Fitting an Antibody to an HxlR Family Transcriptional Regulator

How can one antibody complement a surface where arginines sit close to acidic side chains, with small nonpolar patches in between? A charge that suits one neighbor may repel the next, and any polar group that is buried needs a partner to replace its water. That is the problem posed by this site on a bacterial HxlR family transcriptional regulator. Every structure and outcome here is computed by a model, and no binding has been measured.

The target: MEAAISLIDGKWKAVILYHLQDGPVRFNELRRRSGTVTQRMLTNQLRELEADGLIEREIFVQVPPKVEYRLSDRGRTLTPIIEALKTWGDANMDLFARR

The starting antibody variable fragment: VH: QVQLVQSGAEVKKPGSSVKVSCKASGGSLNRNPVGWVRQAPGQGLEWVGSVLPIRGITNYARKFQGRVTITADKSSNIAYMELTSLRFEDTAVYYCARESKLPVKKSPYDYYYALEVWGQGTTVTVSS VL: QSALTQPPSASGSPGQSVTISCTGTYNDDDNDNEFSWYQQHAGKVPKLMIFEDSKRPSGVPDRFSGSKSGNTASLTVSGLQAEDEADYYCSSLIYDTLPYVFGGGTKLTVL

Backbone model:
Amino acid sequence: MEAAISLIDGKWKAVILYHLQDGPVRFNELRRRSGTVTQRMLTNQLRELEADGLIEREIFVQVPPKVEYRLSDRGRTLTPIIEALKTWGDANMDLFARR
Amino acid sequence: QVQLVQSGAEVKKPGSSVKVSCKASGGSLNRNPVGWVRQAPGQGLEWVGSVLPIRGITNYARKFQGRVTITADKSSNIAYMELTSLRFEDTAVYYCARESKLPVKKSPYDYYYALEVWGQGTTVTVSS
Amino acid sequence: QSALTQPPSASGSPGQSVTISCTGTYNDDDNDNEFSWYQQHAGKVPKLMIFEDSKRPSGVPDRFSGSKSGNTASLTVSGLQAEDEADYYCSSLIYDTLPYVFGGGTKLTVL
């Protein structure tokens, strides 16, 4: 339990994985979808997920360069868990009204 | 403390290849990118590329794509940079540098990346 | 093009202050780039002097200070000393493509 949670532990990791489940997403679009995340914090989280083998990064050599992130095969196995967490969160929004 | 020790100087002919090693001690390289930076005589610093040793994930400067291969052997704690089709302008000191996560006082979950730990450099001379 | 522009040289007398500028040309819709500064004495390896625009690693004297305005970073060396004579490089990690870029370097001469 603790080991699995540590892979998605952190403010943005589960949110990033959620946004990648429908296919590759560009860095700036991930930043936009994740809300108030800074570029540095998004990069920190993405690099940890990449180091754990849950996402993959592709650079398209062009001008300007394009970078996309996608779930790895292993990262995709987390999709049911991430969806369950979102579904539960949506049904329980009253718990989060005071931030 | 992590220290980086590089292989010795190399003299190469144009069109040949060079492979420079970078061995870490006092800590693992596995989860920190190892970058390679070169400096031609009298010139500035130029980023060549990097590898994340635990996954073998590479990132190369556009200028070197197709000629550079950066690898790591995570069991031996050594990173390598190989540059092929050497030219006279590839004459430089080649540094390895380990990226560090530097803490940001305002946020315990946020850190800044910089190349903090440097190897001593490897002089590569390309001459006929 | 991801380039950082520095003046090729700067000079000052002992005890004075010198400021070295670094202007980025990285992407036109993102001006939140953050800068590092490296010092390199002749024949030596680079040393990290400033990170996150203005922060000093342990052991770097507080007469080295950094700041940023827009896409221009500045390194100020106050109370200039003979051992400050070195080359100074600004650098940035480009967060979307993840390369490090370096400025062309500034040779600081202590007169």
């Amino acid at each position: 339990m603790e080991a699995a949670i540590s892979l998605i532990d952190g403010k943005w990791k589960a949110v990033i994985l959620y946004h990648l489940q429908d296919g590759p997403v560009r860095f700036n679009e991930l930043r936009r979808r994740s809300g108030t995340v800074t570029q540095r914090m998004l990069t920190n989280q993405l690099r940890e997920l990449e180091a754990d083998g849950l996402i993959e990064r592709e650079i398209f050599v062009q001008v300007p360069p394009k970078v996309e992130y996608r779930l790895s095969d292993r990262g995709r196995t987390l999709t049911p868990i991430i969806e369950a967490l979102k579904t539960w969160g949506d049904a329980n929004m009253d718990l989060f009204a005071r931030r | 403390q992590v220290q980086l020790v590089q292989s010795g100087a190399e003299v190469k002919k144009p069109g040949s290849s060079v492979k420079v090693s970078c061995k870490a001690s006092g800590g693992s390289l596995n989860r920190n990118p190892v970058g390679w930076v070169r400096q031609a005589p009298g010139q500035g610093l130029e980023w060549v590329g990097s590898v994340l040793p635990i996954r073998g994930i590479t990132n190369y400067a556009r200028k070197f794509q197709g000629r550079v291969t950066i690898t790591a052997d995570k069991s031996s704690n050594i990173a390598y940079m190989e540059l092929t089709s050497l030219r006279f302008e590839d004459t430089a000191v080649y540094y390895c540098a380990r990226e560090s996560k530097l803490p940001v006082k305002k946020s315990p979950y946020d850190y800044y990346y910089a190349l903090e730990v440097w190897g001593q450099g490897t002089t590569v001379t390309v001459s006929s | 093009q991801s380039a950082l522009t520095q003046p090729p040289s700067a000079s000052g007398s002992p005890g004075q202050s010198v400021t070295i500028s670094c202007t980025g040309t990285y992407n036109d819709d993102d001006n939140d780039n953050e800068f590092s500064w490296y010092q390199q004495h002749a024949g030596k390896v680079p040393k990290l002097m400033i990170f996150e625009d203005s922060k000093r690693p342990s052991g770097v004297p507080d007469r080295f200070s950094g700041s940023k305005s827009g896409n221009t970073a500045s390194l100020t060396v106050s109370g200039l000393q003979a051992e400050d004579e070195a080359d100074y490089y600004c650098s940035s990690l480009i967060y979307d493509t993840l390369p490090y870029v370096f400025g062309g370097g500034t040779k600081l001469t202590v007169l």

Numbering runs sequentially along each chain. Antibody residues are marked heavy or light, and all others belong to the target. Each step is compared with the baseline, the best design so far.

What happens on changing heavy serine 107 to aspartate and light phenylalanine 35 to valine? The serine, in CDR-H3, grazes Met41, while the phenylalanine, in CDR-L1, has no lasting target contact.

Result: The pair is predicted to boost binding and becomes the baseline. Heavy Asp107 forms a salt bridge with Lys11, light Val35 stays out of contact, and light Asp32 loses its bridge to Arg31. The new charge pair may help, but neither mutation is tested alone.

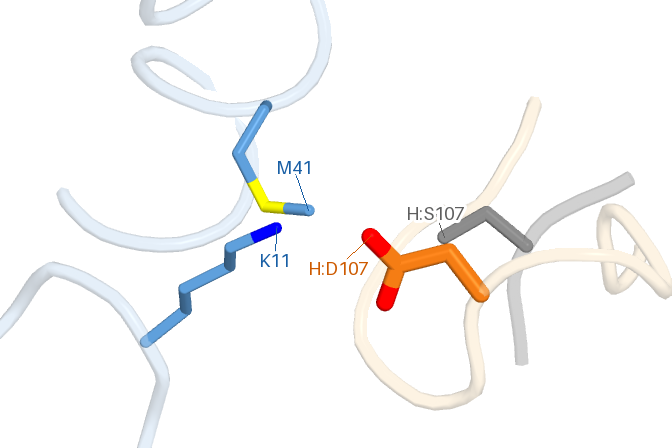
Heavy serine 107 to aspartate near Lys11 and Met41, with the old side chain gray, the new one orange and target residues blue. Dashes in these pictures mark polar contacts in a single prediction; only those that persist from model to model count as bonds in the text.

What about heavy asparagine 30 to serine in CDR-H1, with light proline 99 to phenylalanine in CDR-L3? Neither original residue touches the target steadily.

Result: This design scores above the baseline and replaces it. Heavy Ser30 makes no steady contact, but light Phe99 rests against Ile59. Covering that nonpolar side chain is a plausible gain, though the credit cannot be divided.

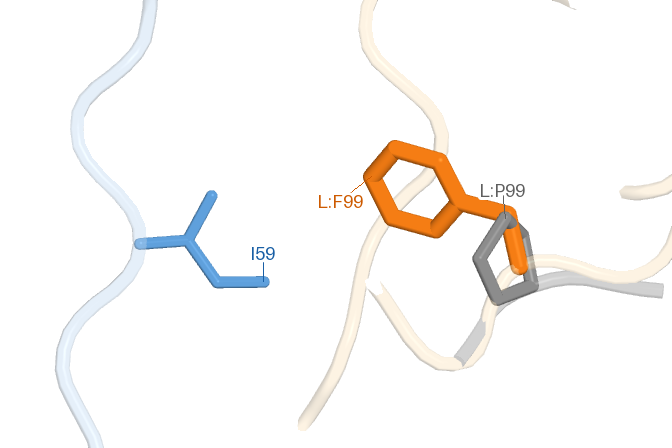
Light proline 99 to phenylalanine, with Ile59.

How does heavy tyrosine 109 to arginine fare? This CDR-H3 tyrosine lies against Gly10 and Met41, and its backbone hydrogen-bonds to Asn44.

Result: The design scores about level, so the baseline stays. Arginine keeps only the Gly10 contact, which suggests the others are dispensable here.

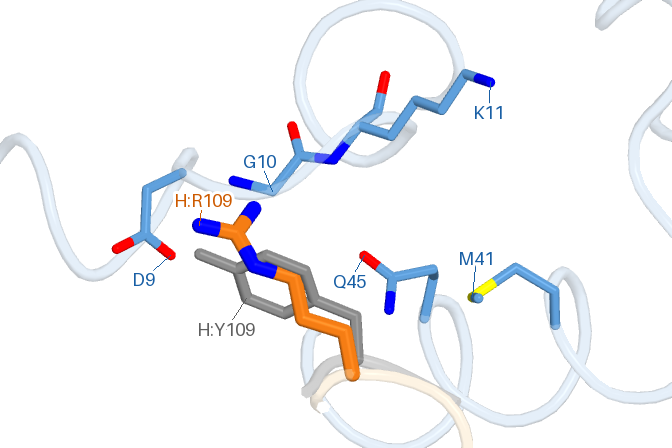
Heavy tyrosine 109 to arginine, near Asp9, Gly10 and Met41.

What follows from reversing a charge in CDR-L3, light aspartate 96 to arginine? The aspartate sits against Phe27 and bonds to Arg57 through its backbone.

Result: The mutation is predicted to boost binding and is carried forward. Arginine still meets Phe27 and now hydrogen-bonds to the backbone of Pro65, while light Asp29 gains backbone bonds to Arg31 and Gln39. Its reach and its hydrogen-bond donors probably suit this spot, even though heavy Lys101 loses a salt bridge to Glu48.

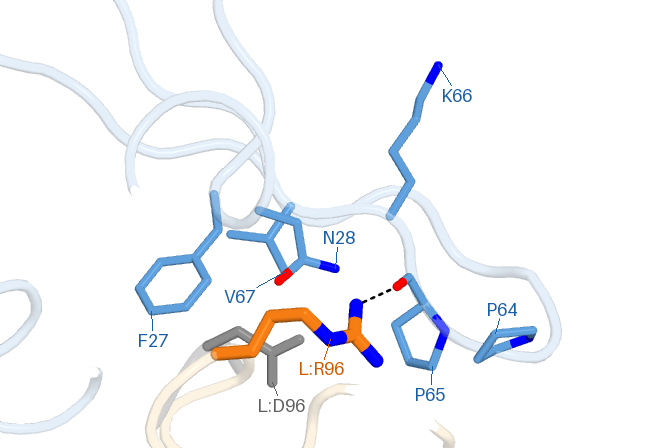
Light aspartate 96 to arginine, near Phe27 and Pro65.

What does heavy aspartate 110 to serine do? This CDR-H3 aspartate pairs with Arg40, touches Met41 and hydrogen-bonds to Asn44.

Result: Predicted binding is essentially unchanged, and the baseline holds. Serine hydrogen-bonds to Arg40, so a neutral polar partner seems sufficient, perhaps because light Glu34 and light Glu52 also pair with that arginine.

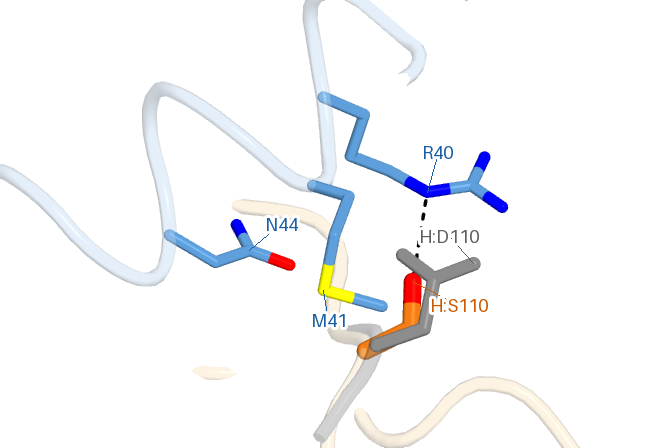
Heavy aspartate 110 to serine, with Arg40, Met41 and Asn44.

And heavy aspartate 110 to glutamate, together with light leucine 98 to lysine? The aspartate has those same partners, and the CDR-L3 leucine lies against Arg47 and Arg57.

Result: The pair scores far below the baseline and is dropped. Glutamate preserves the Arg40 salt bridge. Lysine gains one with Glu50 but brings positive charge close to Arg57. That repulsion may be responsible, although the longer acid could contribute too.

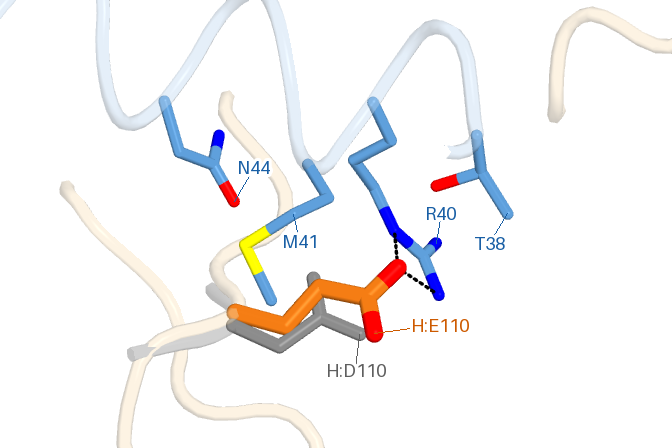
Heavy aspartate 110 to glutamate, with Arg40, Met41 and Asn44.

What of heavy tyrosine 109 to threonine, plus light asparagine 27 to aspartate? The tyrosine now contacts Asp9 as well as Gly10, Met41 and Asn44, and the CDR-L1 asparagine only brushes Pro64.

Result: The score hardly moves, and neither mutation is kept. Threonine retains just the backbone bond to Asn44, and light Asp27 still brushes Pro64. Again the ring appears optional.

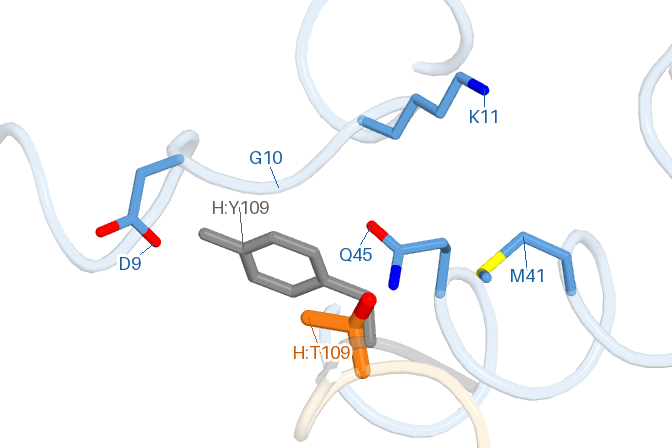
Heavy tyrosine 109 to threonine, near Asp9, Gly10 and Met41.

What comes of light glutamate 52 to proline and light tyrosine 95 to arginine? The CDR-L2 glutamate pairs with Arg40. The CDR-L3 tyrosine lies across Gln39, Arg40 and Thr43, with a backbone bond to Thr43.

Result: The combination is predicted to diminish binding sharply and is discarded. Proline loses the salt bridge, while light Arg95 keeps the tyrosine's contacts but sets its charge beside Arg40. Both mutations plausibly make the surroundings less welcoming to that target arginine, and their shares are unknown.

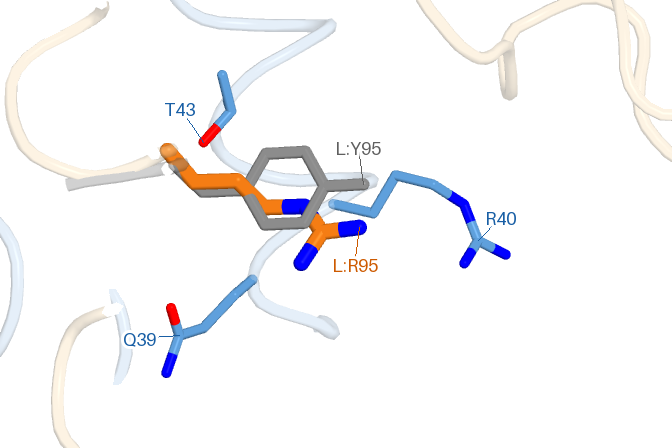
Light tyrosine 95 to arginine, with Gln39, Arg40 and Thr43.

How does light glutamate 34 to aspartate compare? This CDR-L1 residue also forms a salt bridge with Arg40.

Result: It scores on a par with the baseline, which stands. The shorter acid still reaches Arg40, so either length seems to serve.

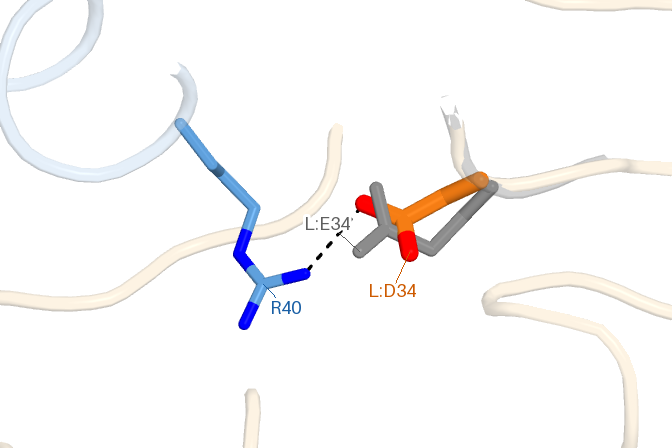
Light glutamate 34 to aspartate, with Arg40.

What is the effect of heavy tyrosine 111 to phenylalanine? This CDR-H3 residue leans on Asn44 and bonds to it through the backbone.

Result: Predicted binding stays about the same, and tyrosine remains. Phenylalanine keeps both interactions, presumably because neither needs the hydroxyl.

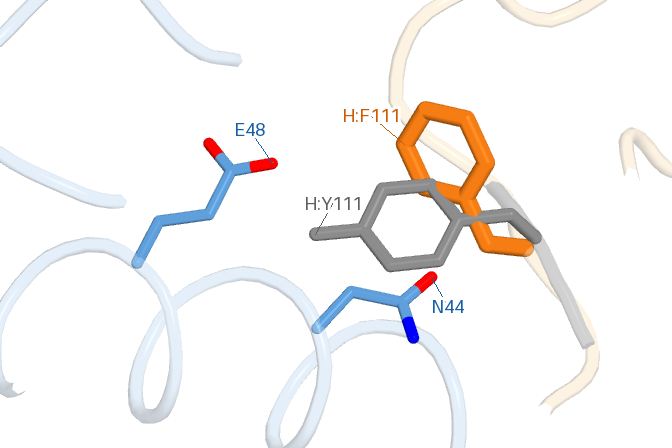
Heavy tyrosine 111 to phenylalanine, near Asn44 and Glu48.

What about heavy lysine 101 to glutamine, also in CDR-H3? In this baseline the lysine only skims Glu48.

Result: The design scores much as before and is not adopted. Glutamine finds no steady partner, but there was apparently little to lose.

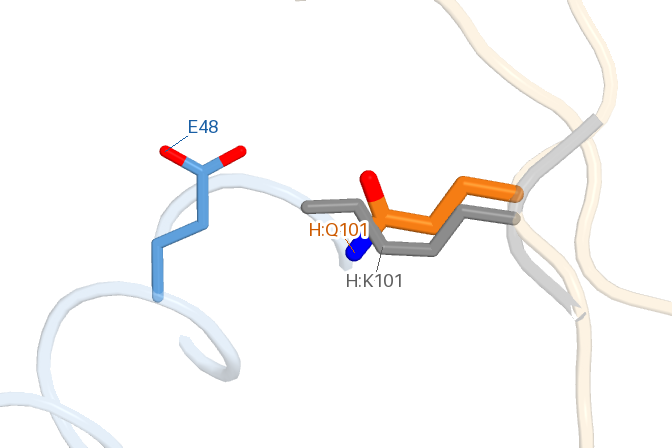
Heavy lysine 101 to glutamine, near Glu48.

What happens with heavy tyrosine 113 to threonine? Here the CDR-H3 ring presses against Arg47.

Result: The mutation is predicted to boost binding and sets a new baseline. Threonine scarcely reaches Asn44 and Arg47, and heavy Arg62 loses contact with Val63. The contacts do not explain the gain.

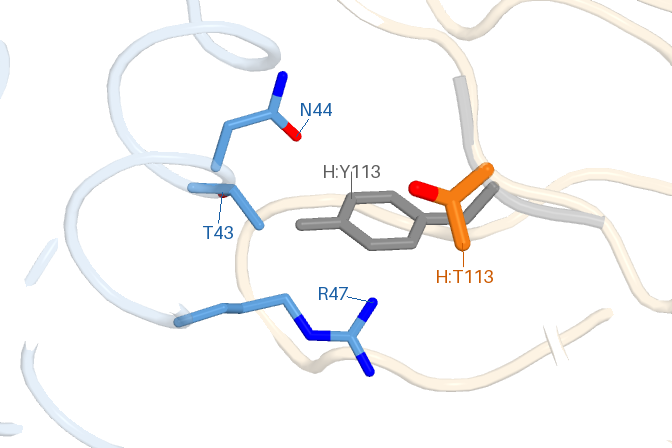
Heavy tyrosine 113 to threonine, near Asn44 and Arg47.

How do heavy leucine 52 to arginine and light arginine 96 to aspartate fare together? The CDR-H2 leucine touches Ala51, and the light arginine contacts Phe27 and Pro65, with a backbone bond to Arg57.

Result: They score below the baseline and are set aside. Heavy Arg52 bonds to the backbone of Arg47 but brings like charges together. Light Asp96 loses the Pro65 bond, and CDR-L1 contacts with Asn28 and Gln39 disappear. The decline fits the earlier preference for arginine at light 96, though either mutation could contribute.

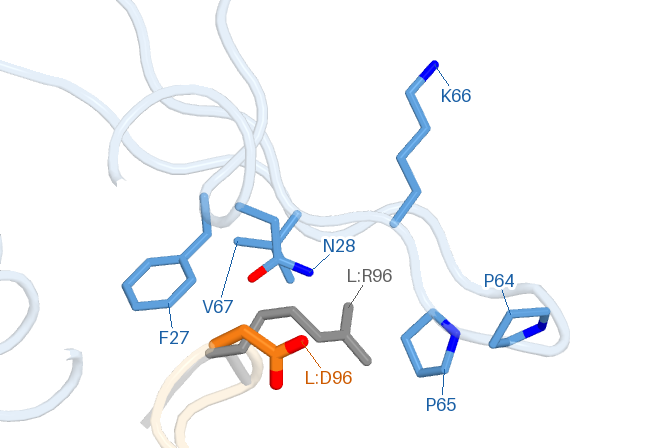
Light arginine 96 to aspartate, near Phe27 and Pro65.

And light arginine 96 to asparagine on its own? The arginine starts with the same partners, Phe27, Pro65 and Arg57.

Result: This mutation is predicted to diminish binding greatly, so arginine stays. Asparagine keeps the backbone bond to Arg57 but trades Phe27 and Pro65 for Tyr69, and CDR-L1 again loses contacts. Like aspartate, it is probably too short to reach the Pro65 backbone.

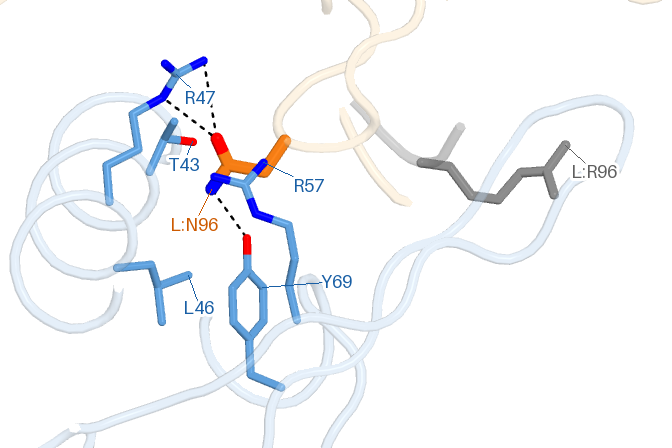
Light arginine 96 to asparagine, near Arg57 and Tyr69, with the old binder laid onto the new pose.

What of heavy valine 104 to alanine with heavy tyrosine 111 to phenylalanine, both in CDR-H3? The valine grazes Arg40, and the tyrosine now hydrogen-bonds to Glu48 besides contacting Asn44.

Result: The pair scores about even, leaving the baseline in place. Alanine has no steady contact. Phenylalanine loses Glu48, keeps Asn44 and adds a backbone bond to Arg40. Neither lost contact looks essential.

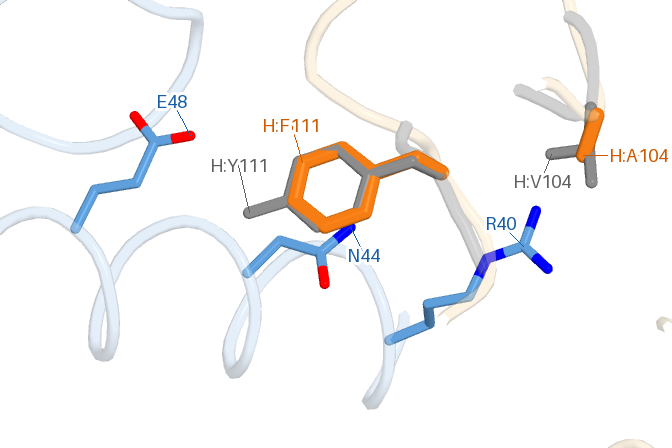
Heavy valine 104 to alanine and heavy tyrosine 111 to phenylalanine, near Arg40, Asn44 and Glu48.

How does heavy tyrosine 111 to phenylalanine do alone on this baseline, where the tyrosine contacts both Asn44 and Glu48?

Result: Predicted binding is again much the same, and the mutation is not kept. The Asn44 contacts survive while the Glu48 bond goes, suggesting that this bond is worth little more than the water it displaces.

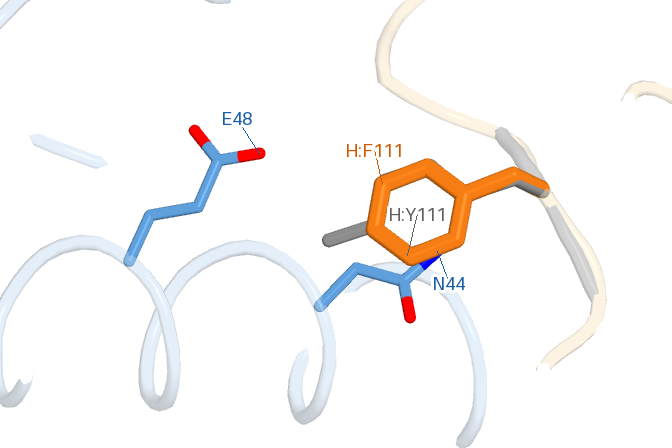
Heavy tyrosine 111 to phenylalanine, with Asn44 and Glu48.

What does heavy aspartate 110 to proline do? At this point the aspartate pairs with Arg40 and touches Met41.

Result: The design scores below the baseline and is dropped. Proline merely brushes Glu48, and its neighbors heavy Tyr109 and heavy Tyr111 lose contacts with Asp9, Asn44 and Glu48. Since serine was tolerated, lost charge alone is an unlikely cause. Proline offers Arg40 no polar side chain and may distort the loop.

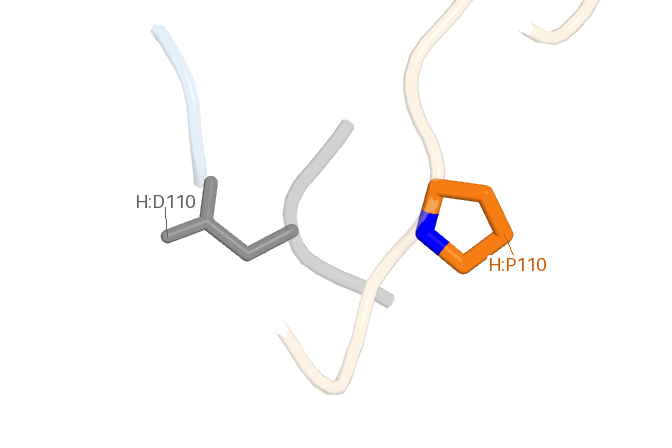
Heavy aspartate 110 to proline, with the old binder laid onto the new pose and no target residue near enough to draw.

What follows from heavy tyrosine 112 to phenylalanine and light leucine 98 to proline? The CDR-H3 tyrosine has only a glancing contact with Arg40, and the leucine lies against Arg47 and Arg57.

Result: The pair is predicted to diminish binding substantially and is not retained. Phenylalanine still grazes Arg40. Proline keeps Arg57 but loses Arg47, and light Phe99 comes away from Ile59. A reshaped CDR-L3 is a reasonable inference, though the proline is never tested alone.

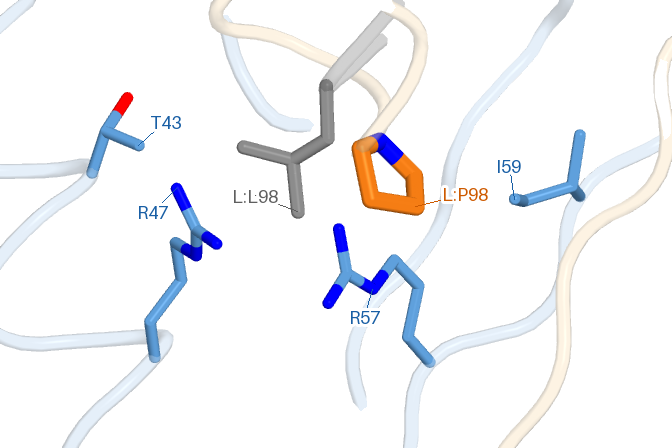
Light leucine 98 to proline, near Arg47, Arg57 and Ile59.

The best design overall is the baseline set by heavy tyrosine 113 to threonine, and it scores far above the start with a confidently predicted interface. Its mutations are heavy Ser30, Asp107 and Thr113, and light Val35, Arg96 and Phe99. The early salt bridge to Lys11 is not among its final contacts.

Its sequence: VH: QVQLVQSGAEVKKPGSSVKVSCKASGGSLSRNPVGWVRQAPGQGLEWVGSVLPIRGITNYARKFQGRVTITADKSSNIAYMELTSLRFEDTAVYYCARESKLPVKKDPYDYYTALEVWGQGTTVTVSS VL: QSALTQPPSASGSPGQSVTISCTGTYNDDDNDNEVSWYQQHAGKVPKLMIFEDSKRPSGVPDRFSGSKSGNTASLTVSGLQAEDEADYYCSSLIYRTLFYVFGGGTKLTVL

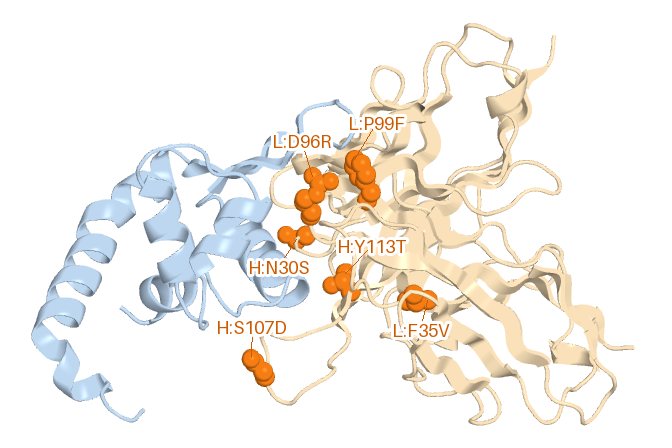
The whole final complex, with the target pale blue, the binder pale orange and side chains that differ from the start as orange spheres.

So what does this target want? The predictions favor acids around Arg40, supplied by light Glu34, light Glu52 and heavy Asp110, with aspartate acceptable at light 34 and serine at heavy 110. Heavy Glu99 with Arg47, and heavy Arg31 with Asp52, are salt bridges present at both start and finish, though never varied.

In CDR-L3, the clearest preference is arginine at light 96, long enough to lie against Phe27 and bond to the Pro65 backbone. With less certainty, the predictions favor uncharged bulk around it: light Tyr95 over Gln39, Arg40 and Thr43, light Leu98 against Arg47 and Arg57, and light Phe99 on Ile59. In CDR-H3, heavy 111 takes either tyrosine or phenylalanine against Asn44, heavy 109 is permissive, and heavy 113 does better with threonine than tyrosine.

The predictions disfavor short side chains at light 96 and proline at heavy 110. On the weaker evidence of paired mutations, they also caution against proline at light 52 or 98, and against new positive charge beside the target's Arg40, Arg47 or Arg57.